A minibinder for a helical face of a YciI family protein

A protein surface rich in alanine and proline poses a problem of recognition, because these side chains offer neither a charge to pair with nor a group to hydrogen-bond. The site considered here, on a YciI family protein from Zoogloea sp., is such a surface. It runs along one helix and onto the neighbouring loops and strand, with polar and acidic residues scattered among the nonpolar ones.

The target sequence, which may be one domain of the protein, is: MRFLIIVKAGAEPEAGTPPDPDLTAAMAEFHAALARDGALLDAASLAPDAEGWCIRYGEAGPRVEVGGFDEPGQRISGYTLIQARSGDEALEWARRFPTPHGASRPAQIEVHPVLGPADPHPGRQA

The starting design, a minibinder of 66 residues, is: SLTAEDLERLLRELGIPRWAASYIVQAFRQGRTKEERLRYVEKIIPALGMIPPEAEEEIERRIRES

Structure prediction before any mutation:
């Protein structure tokens, strides 16, 4: 079974603030442990929301907006895709996720079961 | 000079998985000088625990030559 671990960070770090090397090393060790166990499928950090796009759907159809999808405290900063035997096992891995740096700012971690490869659903089926 | 994109291509050619390569590139970007970049990359490689010695040597050589 596959599970997607999503890190939701607080506000974007102030521009020019370098990444915390100790957190970087802790993340590397965590992903290495997953890989050693054969559980790591993929992982990446995401670019700031200003470098992405949001497509919004309304009665007038889709509209493309540059950025604008990160709310304060809701920004997705990275993801880790894992293989695990159960939700309990996936949650145990997620509990080992490195804590954010020593600032009192909380991070949110979400664990989402991933359905198999997109089920073959014809667009609008009869 | 060596860019982050050049390093990423080298890591792919060396067969390093994408998740691990991203940490090496991140460490490289943290350095402002060739010496700092080499120092940070040398620290992250043991933390990954899966980089073959010959690949580590090639990575460090390429940074040193930039």
């Amino acid at each position: 079974m596959r599970f997607l671990i999503i890190v939701k960070a607080g506000a974007e770090p102030e521009a020019g603030t370098p990444p915390d090397p100790d957190l970087t090393a802790a993340m590397a060790e965590f992903h290495a442990a997953l890989a050693r166990d054969g559980a790591l499928l993929d992982a990446a950090s995401l670019a700031p929301d200003a470098e992405g796009w949001c497509i919004r759907y309304g009665e007038a159809g889709p509209r493309v907006e540059v950025g604008g999808f990160d709310e304060p405290g809701q920004r997705i900063s990275g993801y880790t895709l894992i293989q695990a035997r159960s939700g309990d096992e996936a949650l145990e891995w997620a509990r080992r996720f490195p804590t954010p740096h020593g600032a009192s700012r909380p991070a949110q971690i979400e664990v989402h079961p991933v359905l198999g490869p997109a089920d073959p659903h014809p667009g609008r089926q009869a | 000079s060596l860019t982050a994109e050049d390093l990423e291509r080298l890591l792919r050619e060396l067969g390093i998985p994408r998740w691990a390569a991203s940490y090496i590139v991140q460490a490289f970007r943290q350095g402002r000088t060739k010496e700092e970049r080499l120092r940070y990359v040398e620290k992250i490689i043991p933390a990954l625990g899966m980089i073959p010695p010959e690949a580590e040597e090639e990575i460090e050589r390429r940074i040193r030559e930039s």

Nothing here is measured in a laboratory; every structure and every outcome is a computed prediction.

In the starting design, the binder's second helix lays Trp19, Tyr23, Gln26 and Gln30 along the site, and its Arg18 forms a salt bridge with target Asp42. The third helix brings Ile44, Ala47 and Leu48 against the stretch from target Thr24 to Glu29. Each variant is made from the running best, initially this design, and compared with it. All swaps are in the binder.

If the binder takes on Ala27Gly, its engagement with the target is predicted to improve. Ala27, on the second helix, has no lasting contact with the target, and the glycine only grazes target Thr24, while binder Ile44 loses its contact with target Ala28. Removing the methyl group may let the helices settle differently, but the contacts do not explain the gain. The swap is carried forward.

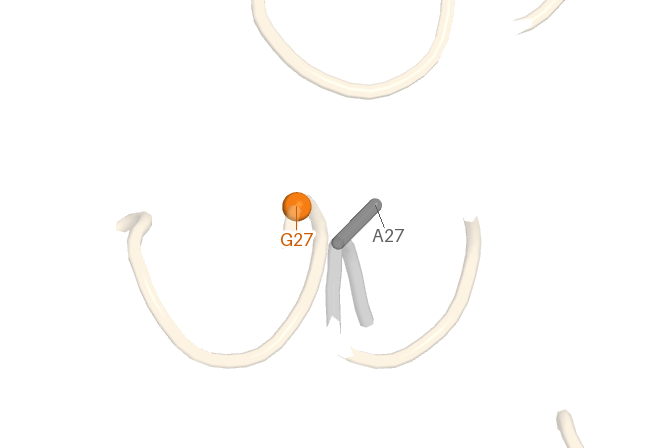
The Ala27Gly site, with no target residue near enough to draw; close-ups show the old side chain in gray, the new one in orange and any target residues in blue. Only one of the repeated predictions is pictured each time, with dashes for its possible hydrogen bonds; the text counts only contacts that most of the models share.

With Trp19Gln in place, the binder is expected to bind far worse. The tryptophan, on the second helix, spreads its ring over target His31, Ala32, Ala35 and Leu40. With glutamine there, the binder cannot be placed reliably on the target. A flexible amide is presumably a poor substitute for a broad ring on this largely nonpolar patch, and Trp19 stays.

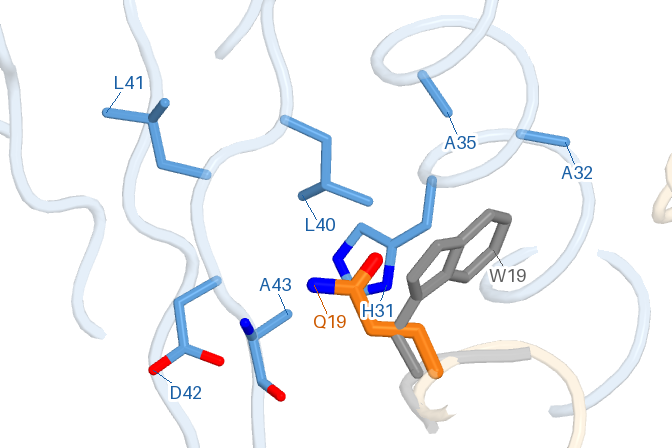
Trp19Gln laid onto the earlier design's pose, near target His31, Ala32, Ala35 and Leu40.

Predicted binding, given Gln26Glu, drops. Gln26, on the second helix, rests against target Thr24, whereas the glutamate finds no steady partner. A new contact between binder Lys43 and target Pro21 does not compensate. Glutamine and glutamate are nearly the same shape, so the likely cause is the charge, which is costly to withdraw from water. Gln26 is retained.

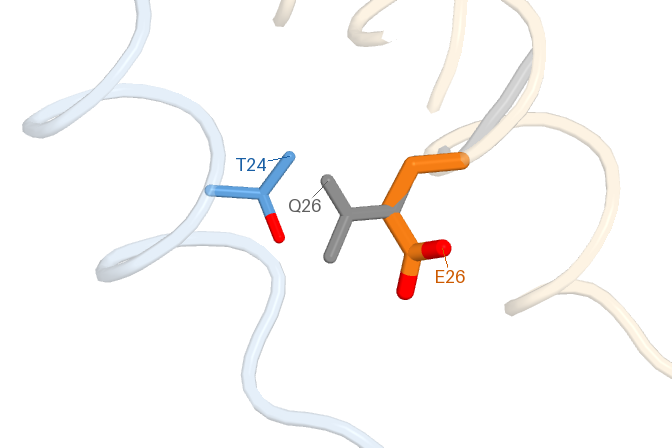
Gln26Glu beside target Thr24.

The Gln30Tyr variant shows about the same predicted binding. Gln30, further along the second helix, lies against target Pro19 and hydrogen-bonds to target Thr24, and tyrosine keeps only the proline contact. Nearby, binder Gln26 trades its packing against target Thr24 for a hydrogen bond to target Ser45, binder Tyr40 bonds to the backbone of target Pro19, and binder Lys43 moves from target Ala25 to Pro21. The gains and losses appear to cancel, and the swap is not kept.

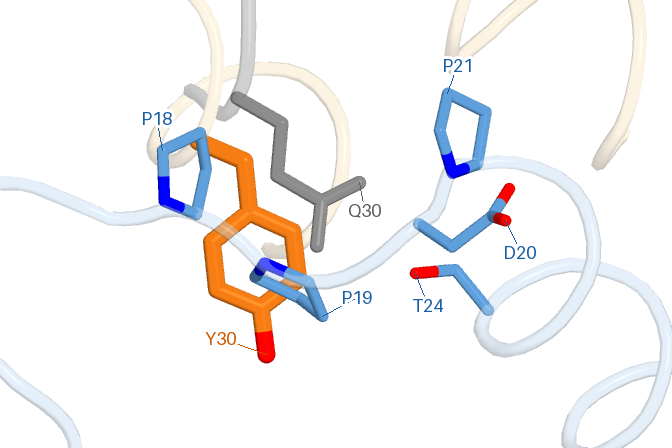
Gln30Tyr with target Pro18, Pro19, Asp20, Pro21 and Thr24.

The computed change in binding for Gln30Glu is essentially nil. Glutamate also holds on to target Pro19 and gives up the hydrogen bond to target Thr24, while binder Tyr40 and Lys43 gain contacts with target Pro19 and Pro21, respectively. That hydrogen bond therefore seems dispensable, or at least easily offset. The running best is unchanged.

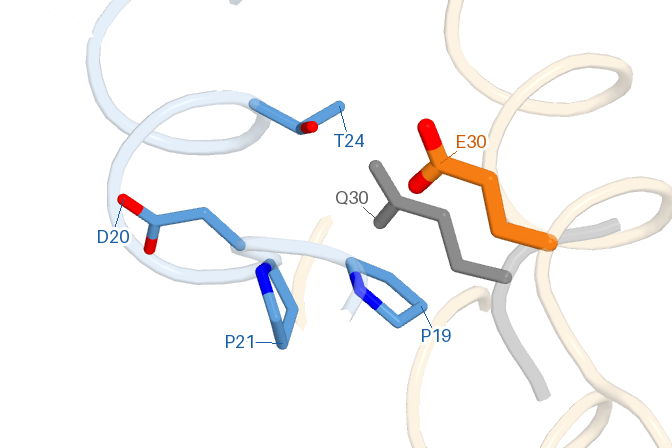
Gln30Glu with target Pro19, Asp20, Pro21 and Thr24.

Swap in Trp19Tyr and the design ends up a far weaker binder in the prediction. Tyrosine meets target His31, Ala32, Ala35 and Leu40 just as tryptophan does, so the contacts alone do not account for the loss. One possibility is that its hydroxyl ends up in nonpolar surroundings without a hydrogen-bonding partner. The tryptophan remains.

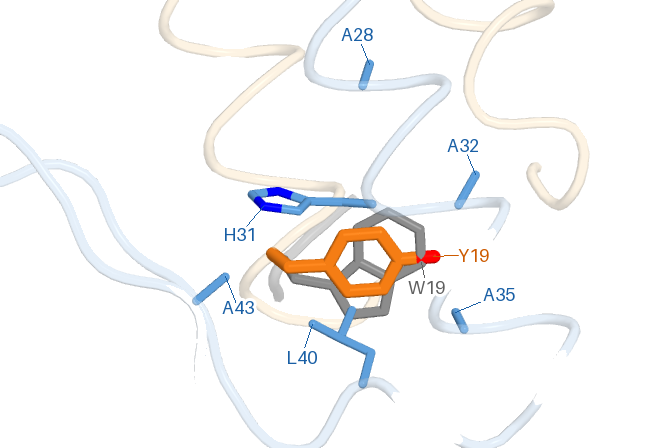
Trp19Tyr among target His31, Ala32, Ala35 and Leu40.

If the binder takes on Ala47Ser, its hold on the target is expected to weaken. Ala47, on the third helix, sits against target Ala25 and Glu29, and serine keeps only the latter. Binder Tyr23 gains contacts with target Thr24 and the backbone of target Met27, but binder Gln26 and Gln30 lose their links to target Thr24, and binder Tyr40 leaves target Pro21. A hydroxyl seems to disturb a close fit that suits a methyl group, and the swap is set aside.

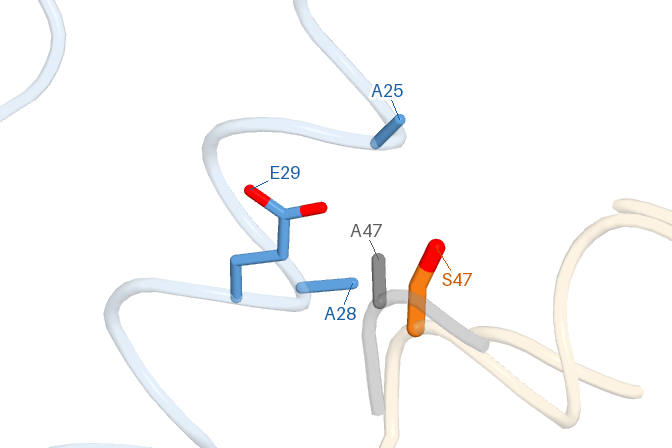
Ala47Ser facing target Ala25, Ala28 and Glu29.

With Ala47Glu in place, modelled binding is far worse. Where alanine fits against target Ala25 and Glu29, glutamate leaves the complex with no dependable arrangement. The longer side chain probably crowds the target helix, and it would also bring a negative charge close to that of target Glu29. Alanine is kept.

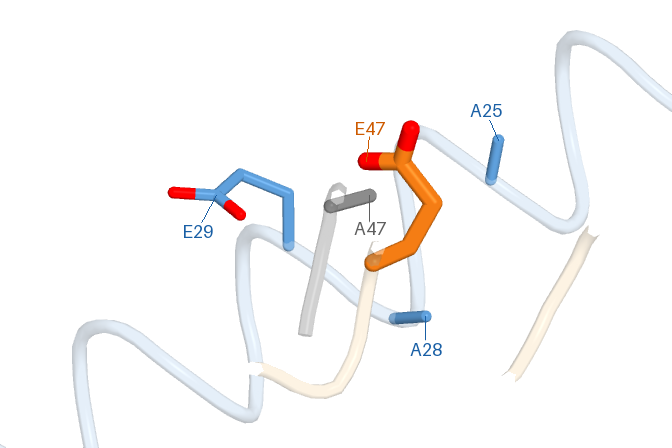
Ala47Glu with target Ala25, Ala28 and Glu29.

Computed binding, given Gln30Met, rises. Glutamine offers packing against target Pro19 and a hydrogen bond to target Thr24, whereas methionine lies across target Pro19, Pro21 and Thr24. Binder Lys43 also reaches target Pro21. A flexible, nonpolar chain plausibly follows the proline rings and the threonine methyl better than a polar chain or a rigid ring can. Gln30Met joins Ala27Gly in the running best.

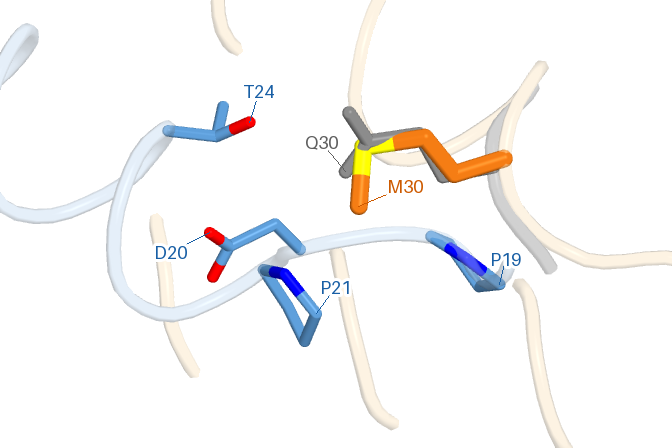
Gln30Met with target Pro19, Asp20, Pro21 and Thr24.

The Gln26Gly variant shows far poorer predicted binding. In the running best, Gln26 both touches target Thr24 and hydrogen-bonds to it, and glycine makes no stable contact at all. It also sits directly beside binder Gly27, and consecutive glycines may loosen the second helix. The swap is dropped.

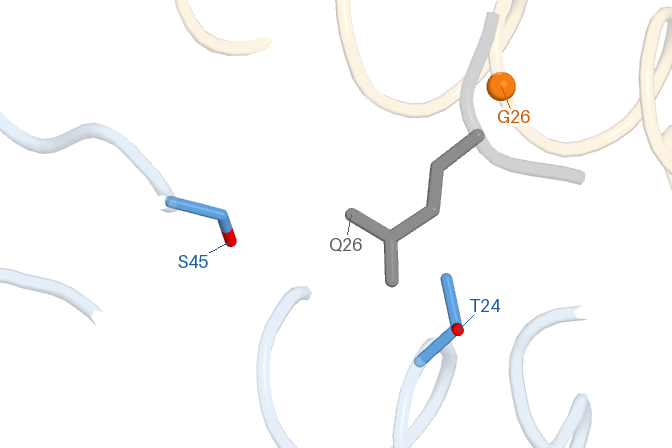
Gln26Gly with target Thr24 and Ser45.

The predicted change in binding for Gln26Met is a decrease. Methionine preserves the packing against target Thr24 but cannot reproduce the hydrogen bond. Taken with the glutamate and glycine variants, this suggests that the position suits a side chain that is polar, uncharged and long enough to reach the threonine. Glutamine stays.

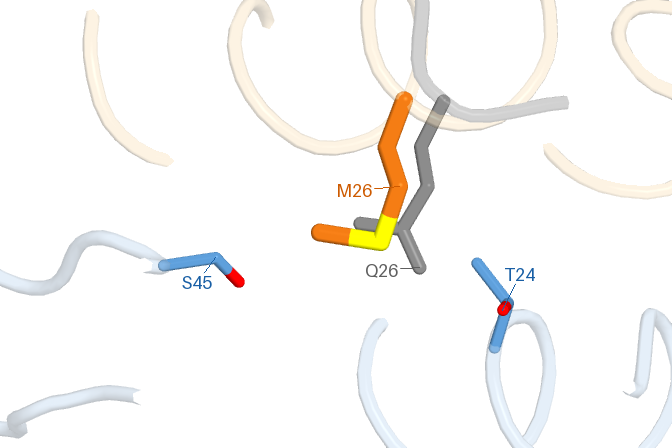
Gln26Met with target Thr24 and Ser45.

Swap in Trp19Phe and the design is predicted to bind much like the running best. Phenylalanine covers the same patch of target His31, Ala32, Ala35 and Leu40, although binder Gln26 loses its hydrogen bond to target Thr24. A smaller ring apparently suffices, which supports the idea that the trouble with tyrosine is its hydroxyl. With no clear gain, the running best keeps Trp19.

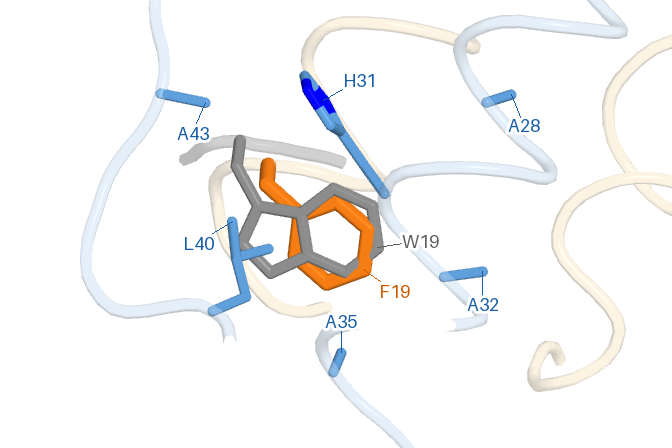
Trp19Phe among target His31, Ala32, Ala35 and Leu40.

If the binder takes on Tyr40Asp, its modelled engagement with the target is severely impaired. Tyr40, on the third helix, leans on target Pro21. Aspartate still touches that proline, but binder Lys43 no longer does. Aromatic faces pair well with proline rings, and a small carboxylate probably replaces one poorly, especially near the acidic target residues Asp20 and Asp22. Tyr40 is retained.

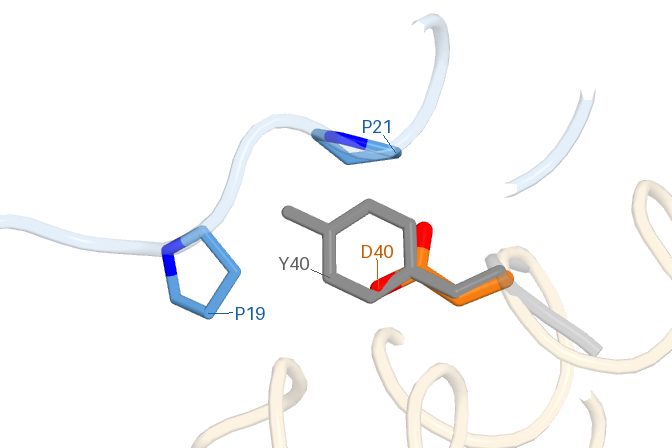
Tyr40Asp beside target Pro19 and Pro21.

With Glu42Arg in place, the binder is expected to bind better. Neither side chain at this third-helix position is in steady touch with the target, so the contacts offer no explanation. Reversing the charge may improve long-range attraction to an acidic site, or it may affect the binder's own fold. The swap is carried forward with Ala27Gly and Gln30Met.

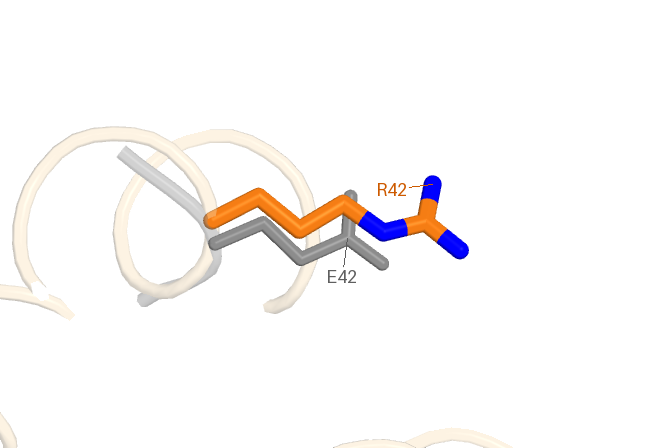
The Glu42Arg site, with no target residue near enough to draw.

Predicted binding, given Ala47Trp, drops steeply. The alanine in the running best is tucked against target Ala25, and the tryptophan variant yields no trustworthy placement. Serine, glutamate and tryptophan differ widely in chemistry, yet all are larger than alanine and all fare worse, which points to a shortage of room. Ala47 stays.

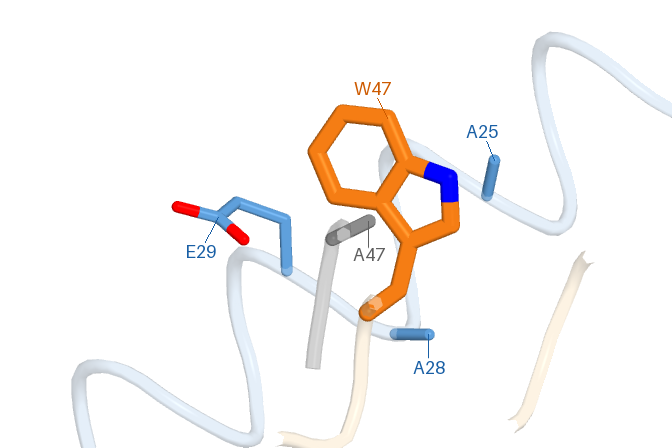
Ala47Trp with target Ala25, Ala28 and Glu29.

The Leu48Met variant shows essentially unchanged computed binding. Leu48, on the third helix, rests on target Ala28. Methionine keeps that contact and extends to target Ala32, and its backbone hydrogen-bonds to target Arg36. Binder Tyr23 and Met30 also pick up target Thr24 and Asp20, respectively. The added contacts bring no evident benefit, perhaps because ordering a more flexible side chain has its own cost, and leucine is kept.

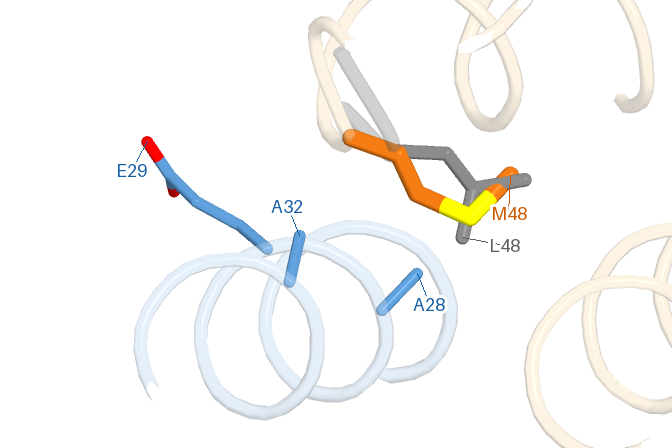
Leu48Met with target Ala28, Glu29 and Ala32.

For Tyr23Arg, the expected change in binding is a decrease. Tyr23, on the second helix, lies over target Met27, Ala28 and His31 and hydrogen-bonds to the histidine. Arginine covers the same residues but bonds to target Ser45 instead, and the binder shifts. Its Trp19 and Ser22 gain contacts along target Ala43 to Ser45, while its Met30 leaves target Pro21 and Thr24 and its Lys43 leaves target Ala25. The tyrosine thus seems to hold the binder in register, and it remains.

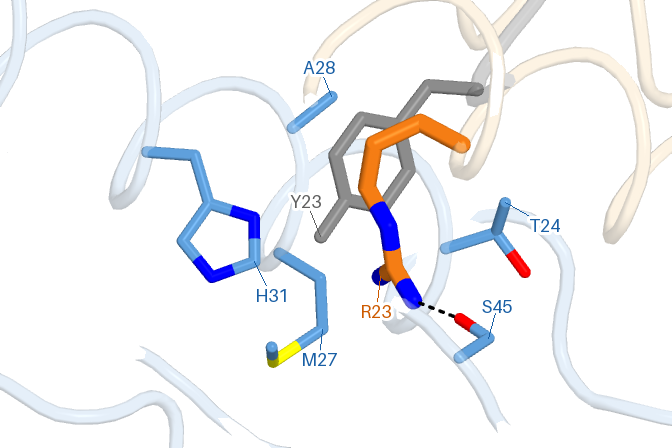
Tyr23Arg among target Thr24, Met27, Ala28, His31 and Ser45.

Swap in Leu48Gln and the design ends up with weaker predicted binding. Glutamine gives up the leucine's contact with target Ala28 and merely brushes target Arg36. Binder Tyr23 and Met30 again pick up target Thr24 and Asp20, but Met30 loses target Thr24, and binder Trp19 loses target Ala35. Since methionine is tolerated here, the likely requirement is nonpolar cover for target Ala28. The swap is not kept.

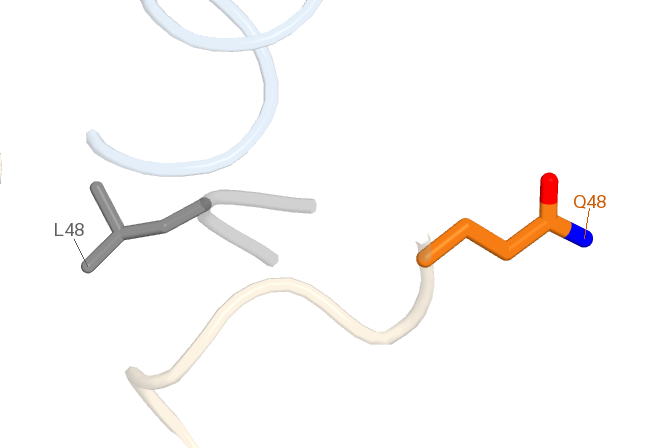
Leu48Gln, with the old binder laid onto the new pose and no target residue near enough to draw.

The best design overall carries Ala27Gly/Gln30Met/Glu42Arg. It is predicted to bind far better than the starting design, and its interface is modelled with confidence.

Its sequence is: SLTAEDLERLLRELGIPRWAASYIVQGFRMGRTKEERLRYVRKIIPALGMIPPEAEEEIERRIRES

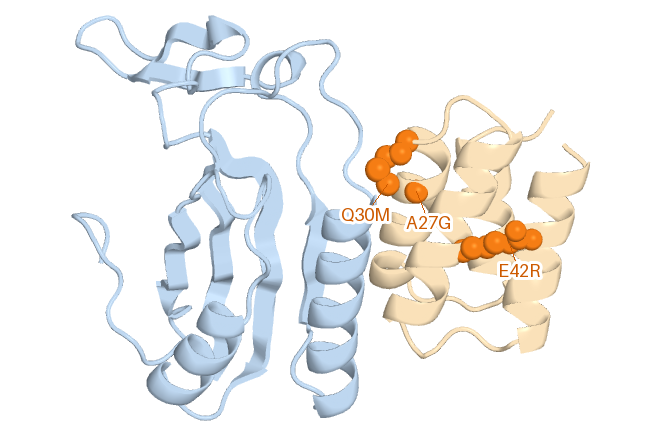
The whole final complex, with the target in pale blue, the binder in pale orange and the side chains that differ from the start as orange spheres.

Against this target, the predictions favor a largely nonpolar face built from two helices. On the binder's second helix, they favor tryptophan or phenylalanine at position 19 to cover target His31, Ala32, Ala35 and Leu40, and tyrosine at 23 to pack against and hydrogen-bond to target His31. Position 26 does best with a neutral amide beside target Thr24, and position 30 with methionine across target Pro19 and Pro21.

On the binder's third helix, they favor tyrosine at 40 against target Pro21, a small alanine at 47 against target Ala25, and leucine or methionine at 48 over target Ala28. Binder Lys43, which forms a salt bridge with target Asp22, and binder Ile44, which rests on target Thr24 and Ala25, complete the interface, although no variant tests them. Glycine at 27 and arginine at 42 also help, for reasons the contacts leave open. The predictions disfavor glutamine or tyrosine at 19, arginine at 23, loss of the amide at 26, aspartate at 40, added bulk at 47 and a polar side chain at 48.